Q: The target is a cytotoxin from Thermodesulfobacteriota, possibly a single domain of it: MDSKRTKAFKSLFNNLPDNIKESARKQYKVFLENQSHPSLRRKQVGSTRNNRFKVYEVTICMGYRATYFRDEDVYVWFWIGTHDSFDKRY

The starting nanobody is: QVQLQESGGGLVQPGGSLRLSCAASGSIDNIIEVGWYRQAPGKQRELVAAISYLGNTDYADSVKGRFTISRDNAKNTVYLQMNSLKPEDTAVYYCTADDVLEFPEYWGQGTQVTVSS

In silico complex, binder last:
């Protein structure tokens, strides 16, 4: 399993409160061990027009989410933030 | 939001070549995939080529081996190199960007490609 973080993701992550950063790191470890772990509440939230890539959301903690898509064996994390911010963007 | 502008279309003889450009204003950092679609008169838009954030490509069967999609991240630009052009390639070519769940209409205005003697 290989992961990449977009520049936007890194910027959003760096601006999170410290306790939220810690929750994100903890949830990422859970994700690495079991992508279907119930605490992740993973769900598909979209796809590209040609359906080549599906976009998934995972829960970081109350009020915070992160999103990724999978390209072959690479997980590309492109957004992290509040649930309210996610709804406005996506 | 990303704004897209296509260029490079024109009139060309069969067997000729054109390179289309799709310049993006704003950040493409959240763009999962950029695609080229085309629409001939009276037909639905069809996918021509797509390139993912990681550079992985996909092509319509009708253009495989003749068209090449590429990206230049430093210029926020995606290219479609079209070789061995045929009259059947005549269409308006649109650049698109997919960033997630809802596709706000990230379509360019289109650029006309006409392959004719």
């Amino acid at each position: 399993m290989d992961s990449k973080r977009t520049k936007a993701f890194k910027s959003l992550f760096n601006n999170l409160p410290d306790n939220i950063k810690e929750s994100a790191r903890k949830q990422y470890k859970v994700f690495l061990e079991n992508q279907s772990h119930p605490s992740l509440r993973r769900k598909q939230v979209g796809s590209t027009r040609n359906n080549r890539f599906k976009v998934y959301e995972v829960t970081i903690c109350m009020g915070y989410r992160a999103t990724y898509f999978r390209d072959e064996d690479v997980y590309v994390w492109f957004w992290i933030g509040t649930h309210d911010s996610f709804d406005k963007r996506y | 939001q990303v704004q897209l502008q296509e260029s490079g279309g024109g009139l060309v003889q069969p067997g000729g070549s054109l390179r289309l450009s799709c310049a993006a204003s704003g950040s493409i950092d959240n763009i999962i995939e950029v695609g080229w679609y085309r629409q001939a008169p009276g037909k639905q838009r069809e996918l021509v080529a797509a390139i993912s954030y990681l550079g992985n490509t996909d092509y319509a069967d009708s253009v495989k081996g003749r068209f090449t999609i590429s990206r230049d991240n430093a210029k926020n630009t995606v290219y479609l190199q079209m070789n061995s052009l045929k009259p059947e390639d005549t269409a308006v070519y649109y650049c698109t960007a997919d960033d997630v769940l809802e596709f706000p209409e990230y379509w360019g205005q289109g650029t006309q490609v006409t392959v004719s003697s």

A: Every structure and effect on binding described here is a computed prediction, not a measurement.

Q: Numbering sequentially along each chain, what do the binder replacements E33I and D58N do?

A: E33 in CDR1 forms a salt bridge with target R52, hydrogen-bonds to N50 and touches F53; D58 in CDR2 also meets that arginine. Predicted binding is far weaker, with no reliable placement of the binder. Removing both acids beside a positive charge is a plausible cause.

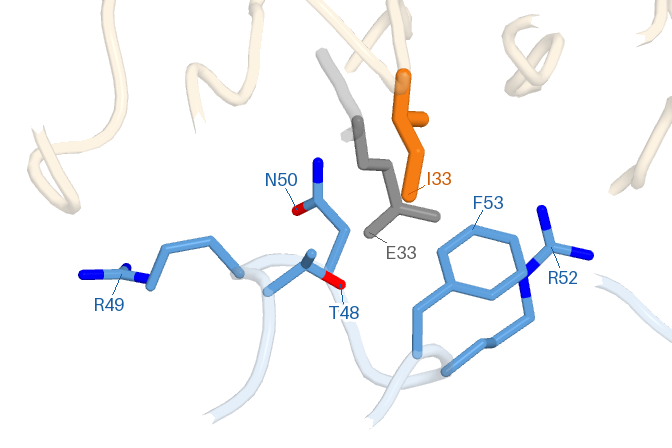
E33I near target N50, R52 and F53, with the old side chain gray, the new one orange and target residues blue. Throughout, dashed lines are the polar contacts of just the one model drawn; the text goes by what most predictions agree on, which may be fewer bonds.

Q: What about V100I and E102R in CDR3?

A: V100 rests against target V55, F78 and Y90, while E102 only grazes Y90. The variant comes out ahead in the prediction and becomes the incumbent. I100 contacts F78, and R102 still only brushes Y90, so the contacts do not explain the gain.

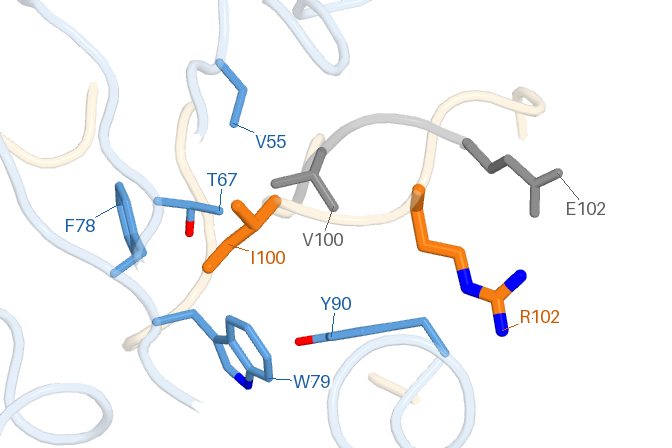
V100I and E102R with target V55, F78 and Y90.

Q: And N30Y with N56Y?

A: N30 in CDR1 hardly reaches target A8 and F78; N56 in CDR2 hydrogen-bonds to target D71 and, through its backbone, to R52. The pair is expected to hurt and is dropped. Y30 meets target A8, F78, W79 and R89, and Y56 lies against D71 and E72. The lost hydrogen bonds at 56 may outweigh this added contact.

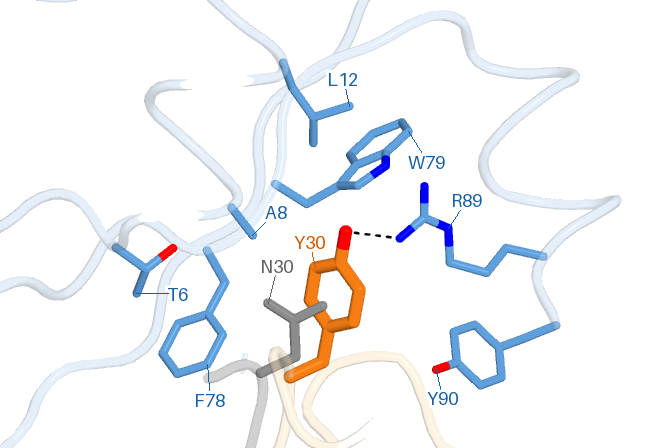
N30Y with target A8, F78, W79 and R89.

Q: How do D29Y and L54V fare?

A: D29 in CDR1 skims target T6, K7 and F78, and L54 in CDR2 nestles against D71, V74 and V76. This variant underperforms badly in silico, yielding no trustworthy pose. Valine may be too short for that strand surface, or tyrosine too bulky at 29.

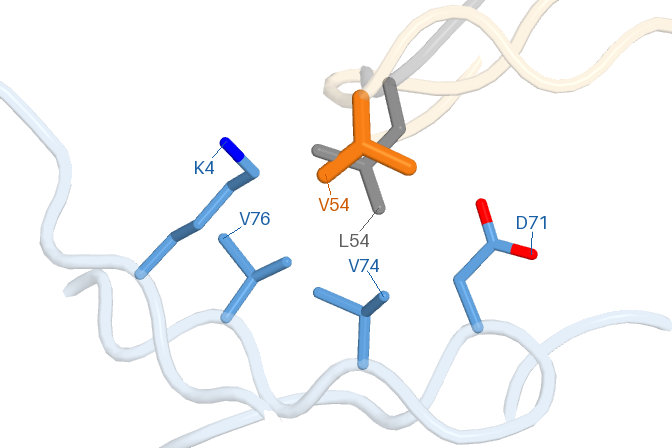
L54V with target K4, D71, V74 and V76.

Q: What happens with D98V and F103L in CDR3?

A: D98 touches target T48 and holds R49 by a salt bridge and a hydrogen bond to its backbone; F103 touches G46. Predicted binding is stronger, so both are kept. The binder shifts: V98 meets target T48 and N50, L103 meets R89, and L54 gains a backbone hydrogen bond to target D71. Giving up the salt bridge may allow a better overall fit.

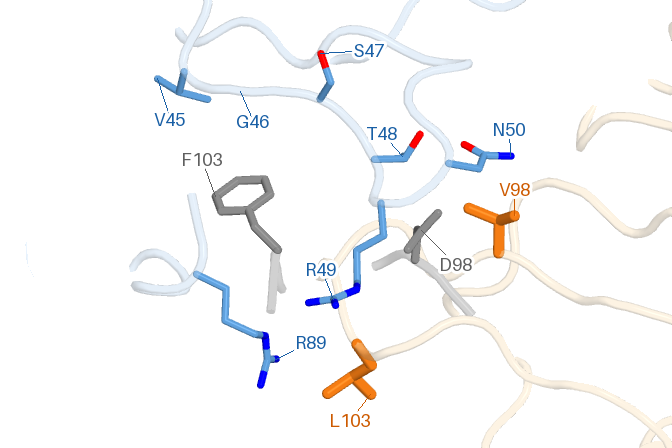
D98V and F103L with target T48, R49, N50 and R89.

Q: What do L101F and R102L do in that loop?

A: L101 makes a backbone hydrogen bond to target R89. R102 now hydrogen-bonds to the backbones of target S47 and R89 and touches R49 and Y90. The variant falls far behind in the prediction. F101 reaches target W79 and F86, and L102 lies along G46 to T48. Leucine's side chain cannot donate arginine's hydrogen bonds, which may be the main cost.

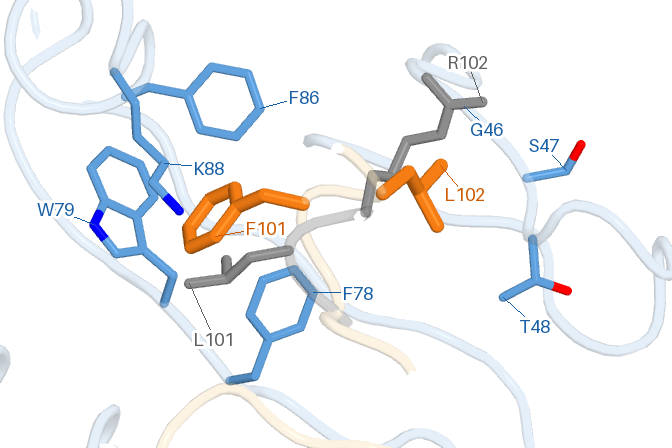
L101F and R102L with target S47, T48, W79 and F86.

Q: And V98P with R102T?

A: V98 touches target T48 and N50, while R102 links S47 and R89. These replacements are expected to hurt greatly. The pose moves, P98 retains only target T48, and T102 has no lasting contact. Threonine probably lacks the reach, though proline may also distort the loop.

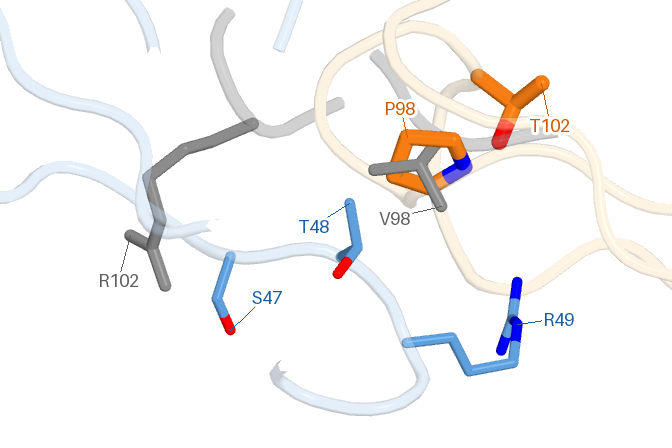
V98P and R102T near target S47, T48 and R49, with the old binder overlaid on the new pose.

Q: What about N30Y together with V98T?

A: N30 has no stable partner in the incumbent, and V98 sits against target T48 and N50. The variant outperforms in silico and takes over. Y30 touches target A8, while T98 keeps both neighbors and adds a hydrogen bond to N50. Threonine is roughly valine's size but has a hydroxyl, which seems suited to this polar loop. Either replacement could supply the gain.

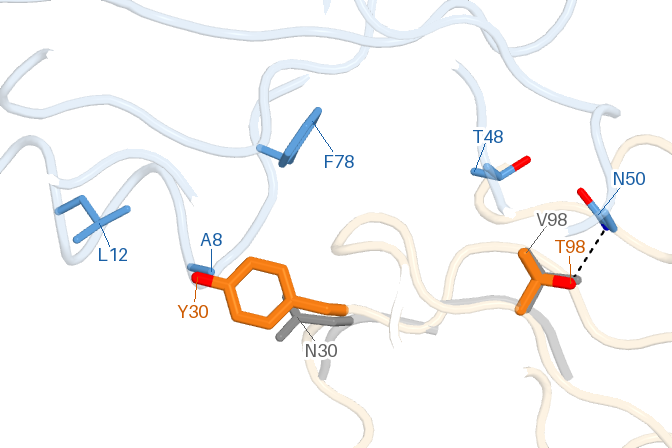
N30Y and V98T with target A8, T48 and N50.

Q: How do I100G and R102M compare?

A: I100 covers target V55, F69 and F78, with a backbone hydrogen bond to Y90; R102 bonds to S47, R49 and R89, despite R49's like charge. Predicted binding is weaker. In a shifted pose, G100 scarcely meets target V55 and F78, and M102 contacts F86 and Y90. Both hydrophobic filling and polar anchoring are lost, and either could matter.

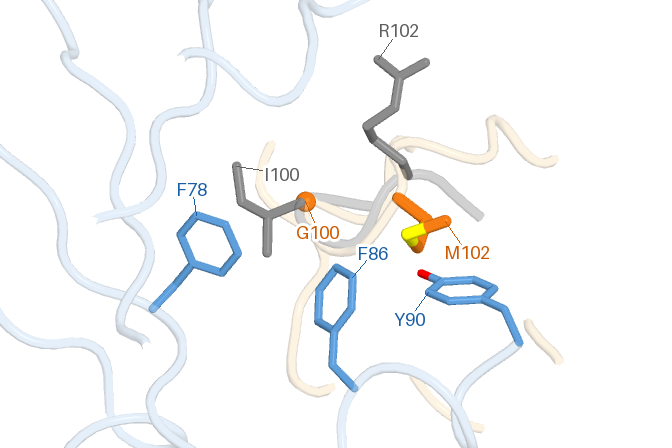
I100G and R102M near target F78, F86 and Y90, with the old binder overlaid on the new pose.

Q: What if aromatics go in, with L54Y and R102F?

A: L54 touches target K4, D71, V74 and V76 and bonds to D71 through its backbone; R102 anchors CDR3 as before. The prediction puts this variant far behind. Y54 keeps only target K4 and V76, F102 only R89, and binder Y53 loses its hold on F69, D71 and V76. The larger ring at 54 may unseat CDR2.

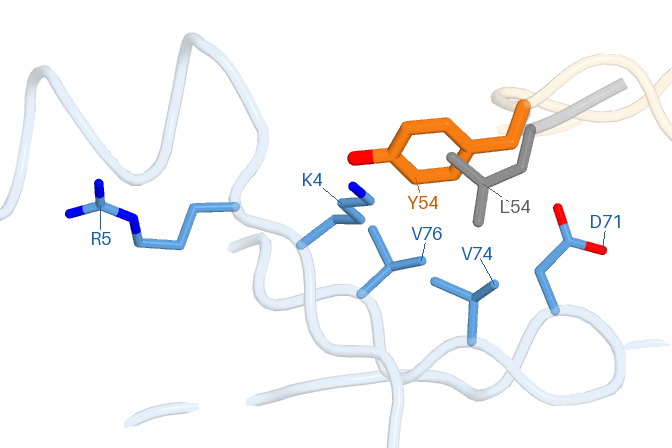
L54Y with target K4, D71, V74 and V76.

Q: And S52Y with L54K, both in CDR2?

A: Binder S52 hydrogen-bonds to target D71, beside L54's contacts with V74 and V76. Predicted binding is much weaker. The binder moves, Y52 meets target R52 and F53, and K54 forms a salt bridge with D71, while E33 loses its own with target R52. The new charge pair apparently cannot repay the disruption.

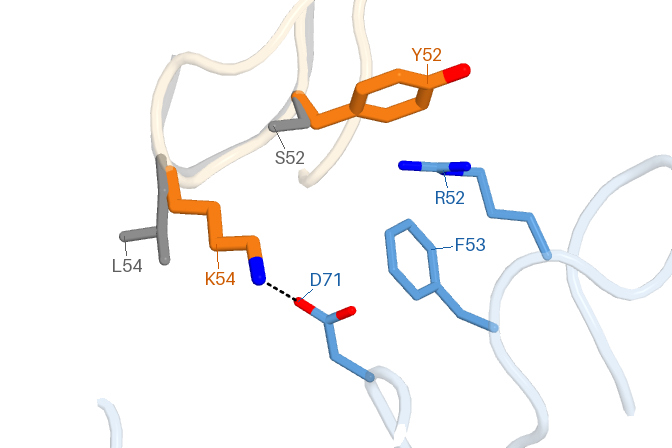
S52Y and L54K near target R52, F53 and D71, with the old binder overlaid on the new pose.

Q: What do Y30W and L103F do?

A: Y30 touches target A8; L103 touches R89 and makes a backbone hydrogen bond to R49. The variant underperforms in silico. W30 adds target F78 and W79, and F103 moves to Y90, but binder Y53 loses its bond to D71. Extra bulk may cost more elsewhere than it gains locally.

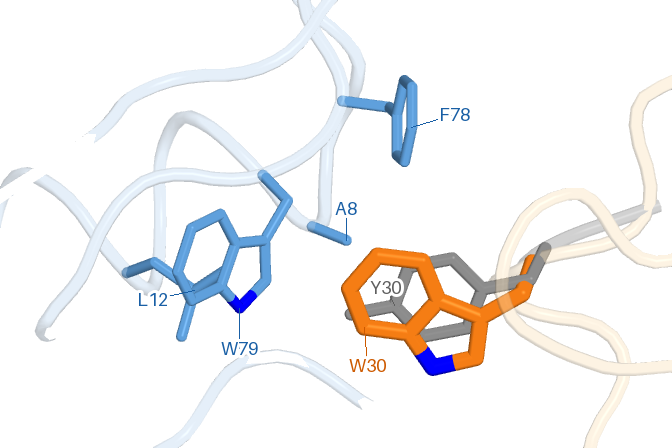
Y30W with target A8, F78 and W79.

Q: What about Y53N and N56K in CDR2?

A: Binder Y53 lies across target T6, F69 and V76, its backbone bonded to D71; N56 bonds to D71 and touches E72. A large loss of binding is predicted. N53 only grazes target D71, and K56 touches E72 without a salt bridge. Removing the ring probably leaves a hydrophobic patch uncovered.

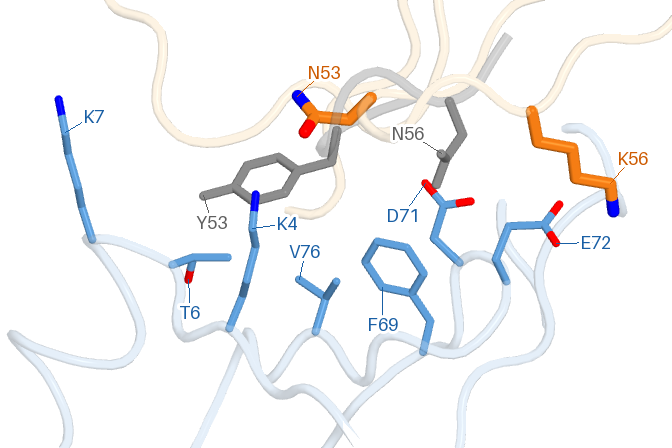
Y53N and N56K with target T6, F69, D71, E72 and V76.

Q: And Y53W with T98I?

A: Y53 covers that same patch, while T98 touches target T48 and hydrogen-bonds to N50. This pair comes out far behind in the prediction. W53 meets target K4, T6 and V76 but misses F69, and both 53 and 54 lose their backbone bonds to D71. I98 merely touches N50. Position 53 may need tyrosine's particular fit, although the lost hydroxyl at 98 could contribute.

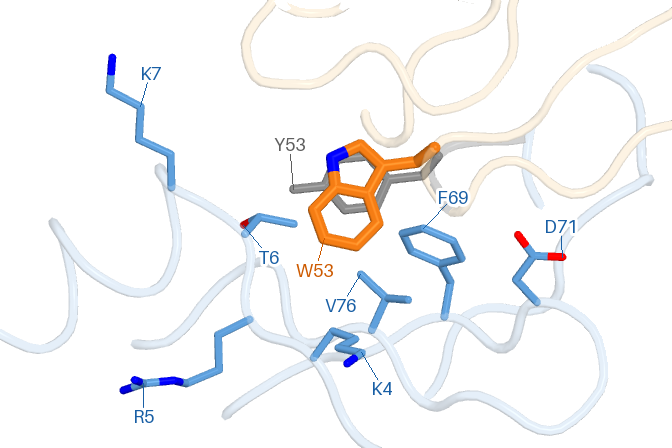
Y53W with target K4, T6, F69, D71 and V76.

Q: How do Y30R and L103N fare?

A: Y30 rests on target A8, and L103 meets R49 and R89. The replacements are expected to hurt severely. R30 touches target Y90 but sits near the positive R89, while N103 hardly reaches S47 and T48. Charge repulsion and lost nonpolar contact are both plausible causes.

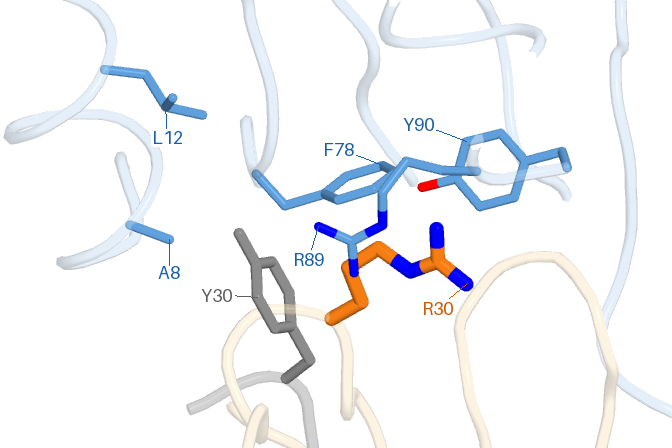
Y30R with target A8, R89 and Y90.

Q: What about N56Y with P104V?

A: N56 bonds to target D71 and touches E72; P104 in CDR3 only brushes R49. The pair is expected to help and is adopted. Y56 lies against target D71 and E72, and V104 has no persistent contact. L103 gains target G46 and S47, though E33 and T98 lose their bonds to N50. Removing proline may let CDR3 settle differently. N56Y also appears in an earlier variant that falls behind, so its partner or background probably matters.

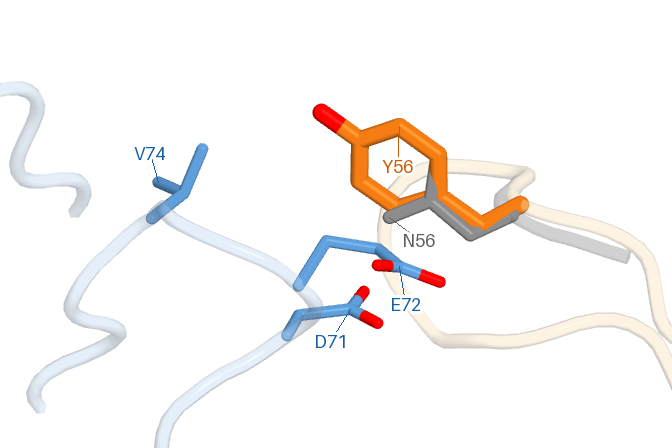
N56Y with target D71, E72 and V74.

Q: And I32F with L101F?

A: I32 in CDR1 touches target F53 and F69, and L101 touches F78, W79 and R89. Predicted binding is weaker, so the incumbent stays. F32 meets target T6, F69 and F78; F101 adds F86 and a backbone bond to R89. Binder Y53 loses target F69, suggesting that F32 crowds it away.

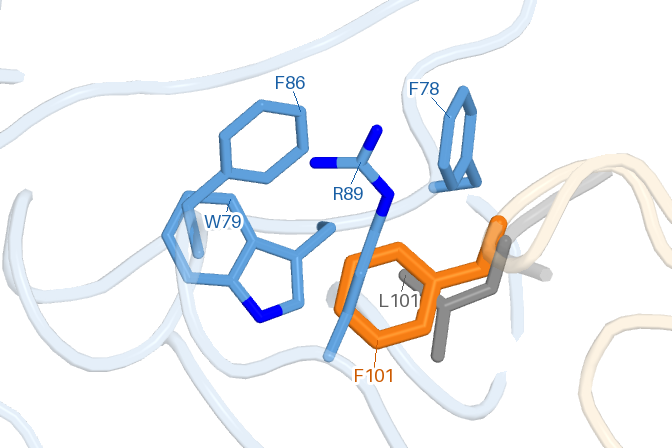
L101F with target F78, W79, F86 and R89.

Q: Which design is best overall?

A: The incumbent carrying N30Y, N56Y, D98T, V100I, E102R, F103L and P104V, which comes out far ahead of the start in the prediction, with a confidently modelled interface: QVQLQESGGGLVQPGGSLRLSCAASGSIDYIIEVGWYRQAPGKQRELVAAISYLGYTDYADSVKGRFTISRDNAKNTVYLQMNSLKPEDTAVYYCTATDILRLVEYWGQGTQVTVSS

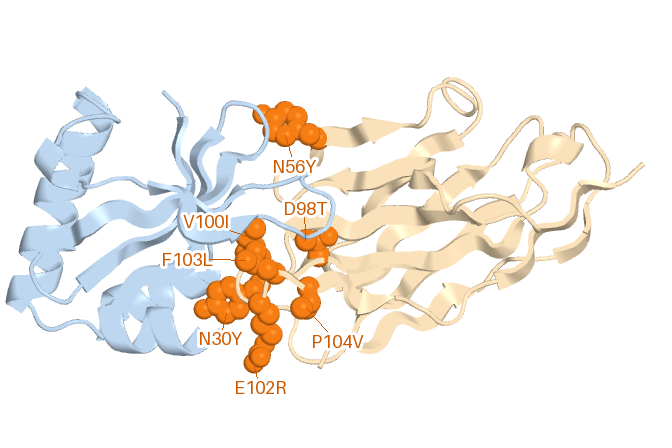
The final complex, with the target pale blue, the binder pale orange and side chains that differ from the start as orange spheres.

Q: What does this target want from a binder?

A: The predictions favor well-fitted hydrophobic side chains over the target's strands: binder I32 on F53 and F69, Y53 on T6, F69 and V76, L54 on V74 and V76, I100 on V55, F69 and F78, and L101 on F78 and W79. At the edges, they favor binder tyrosines at 30 and 56, by target A8 and E72 respectively, and T98 and L103 along the G46 to T48 stretch.

Polar anchors complete the interface: the binder's acidic E33 and D58 pair with target R52, while binder S52 and the backbones of Y53 and L54 bond to target D71. Every variant that removes binder R102 falls behind in the prediction, although it is not among the final model's main contacts.

The predictions disfavor stripping those acids, enlarging 32, 53 or 54, shrinking 53, 54 or 100, and placing a positive charge at 30. Because replacements come in pairs, these preferences for individual positions remain inferences.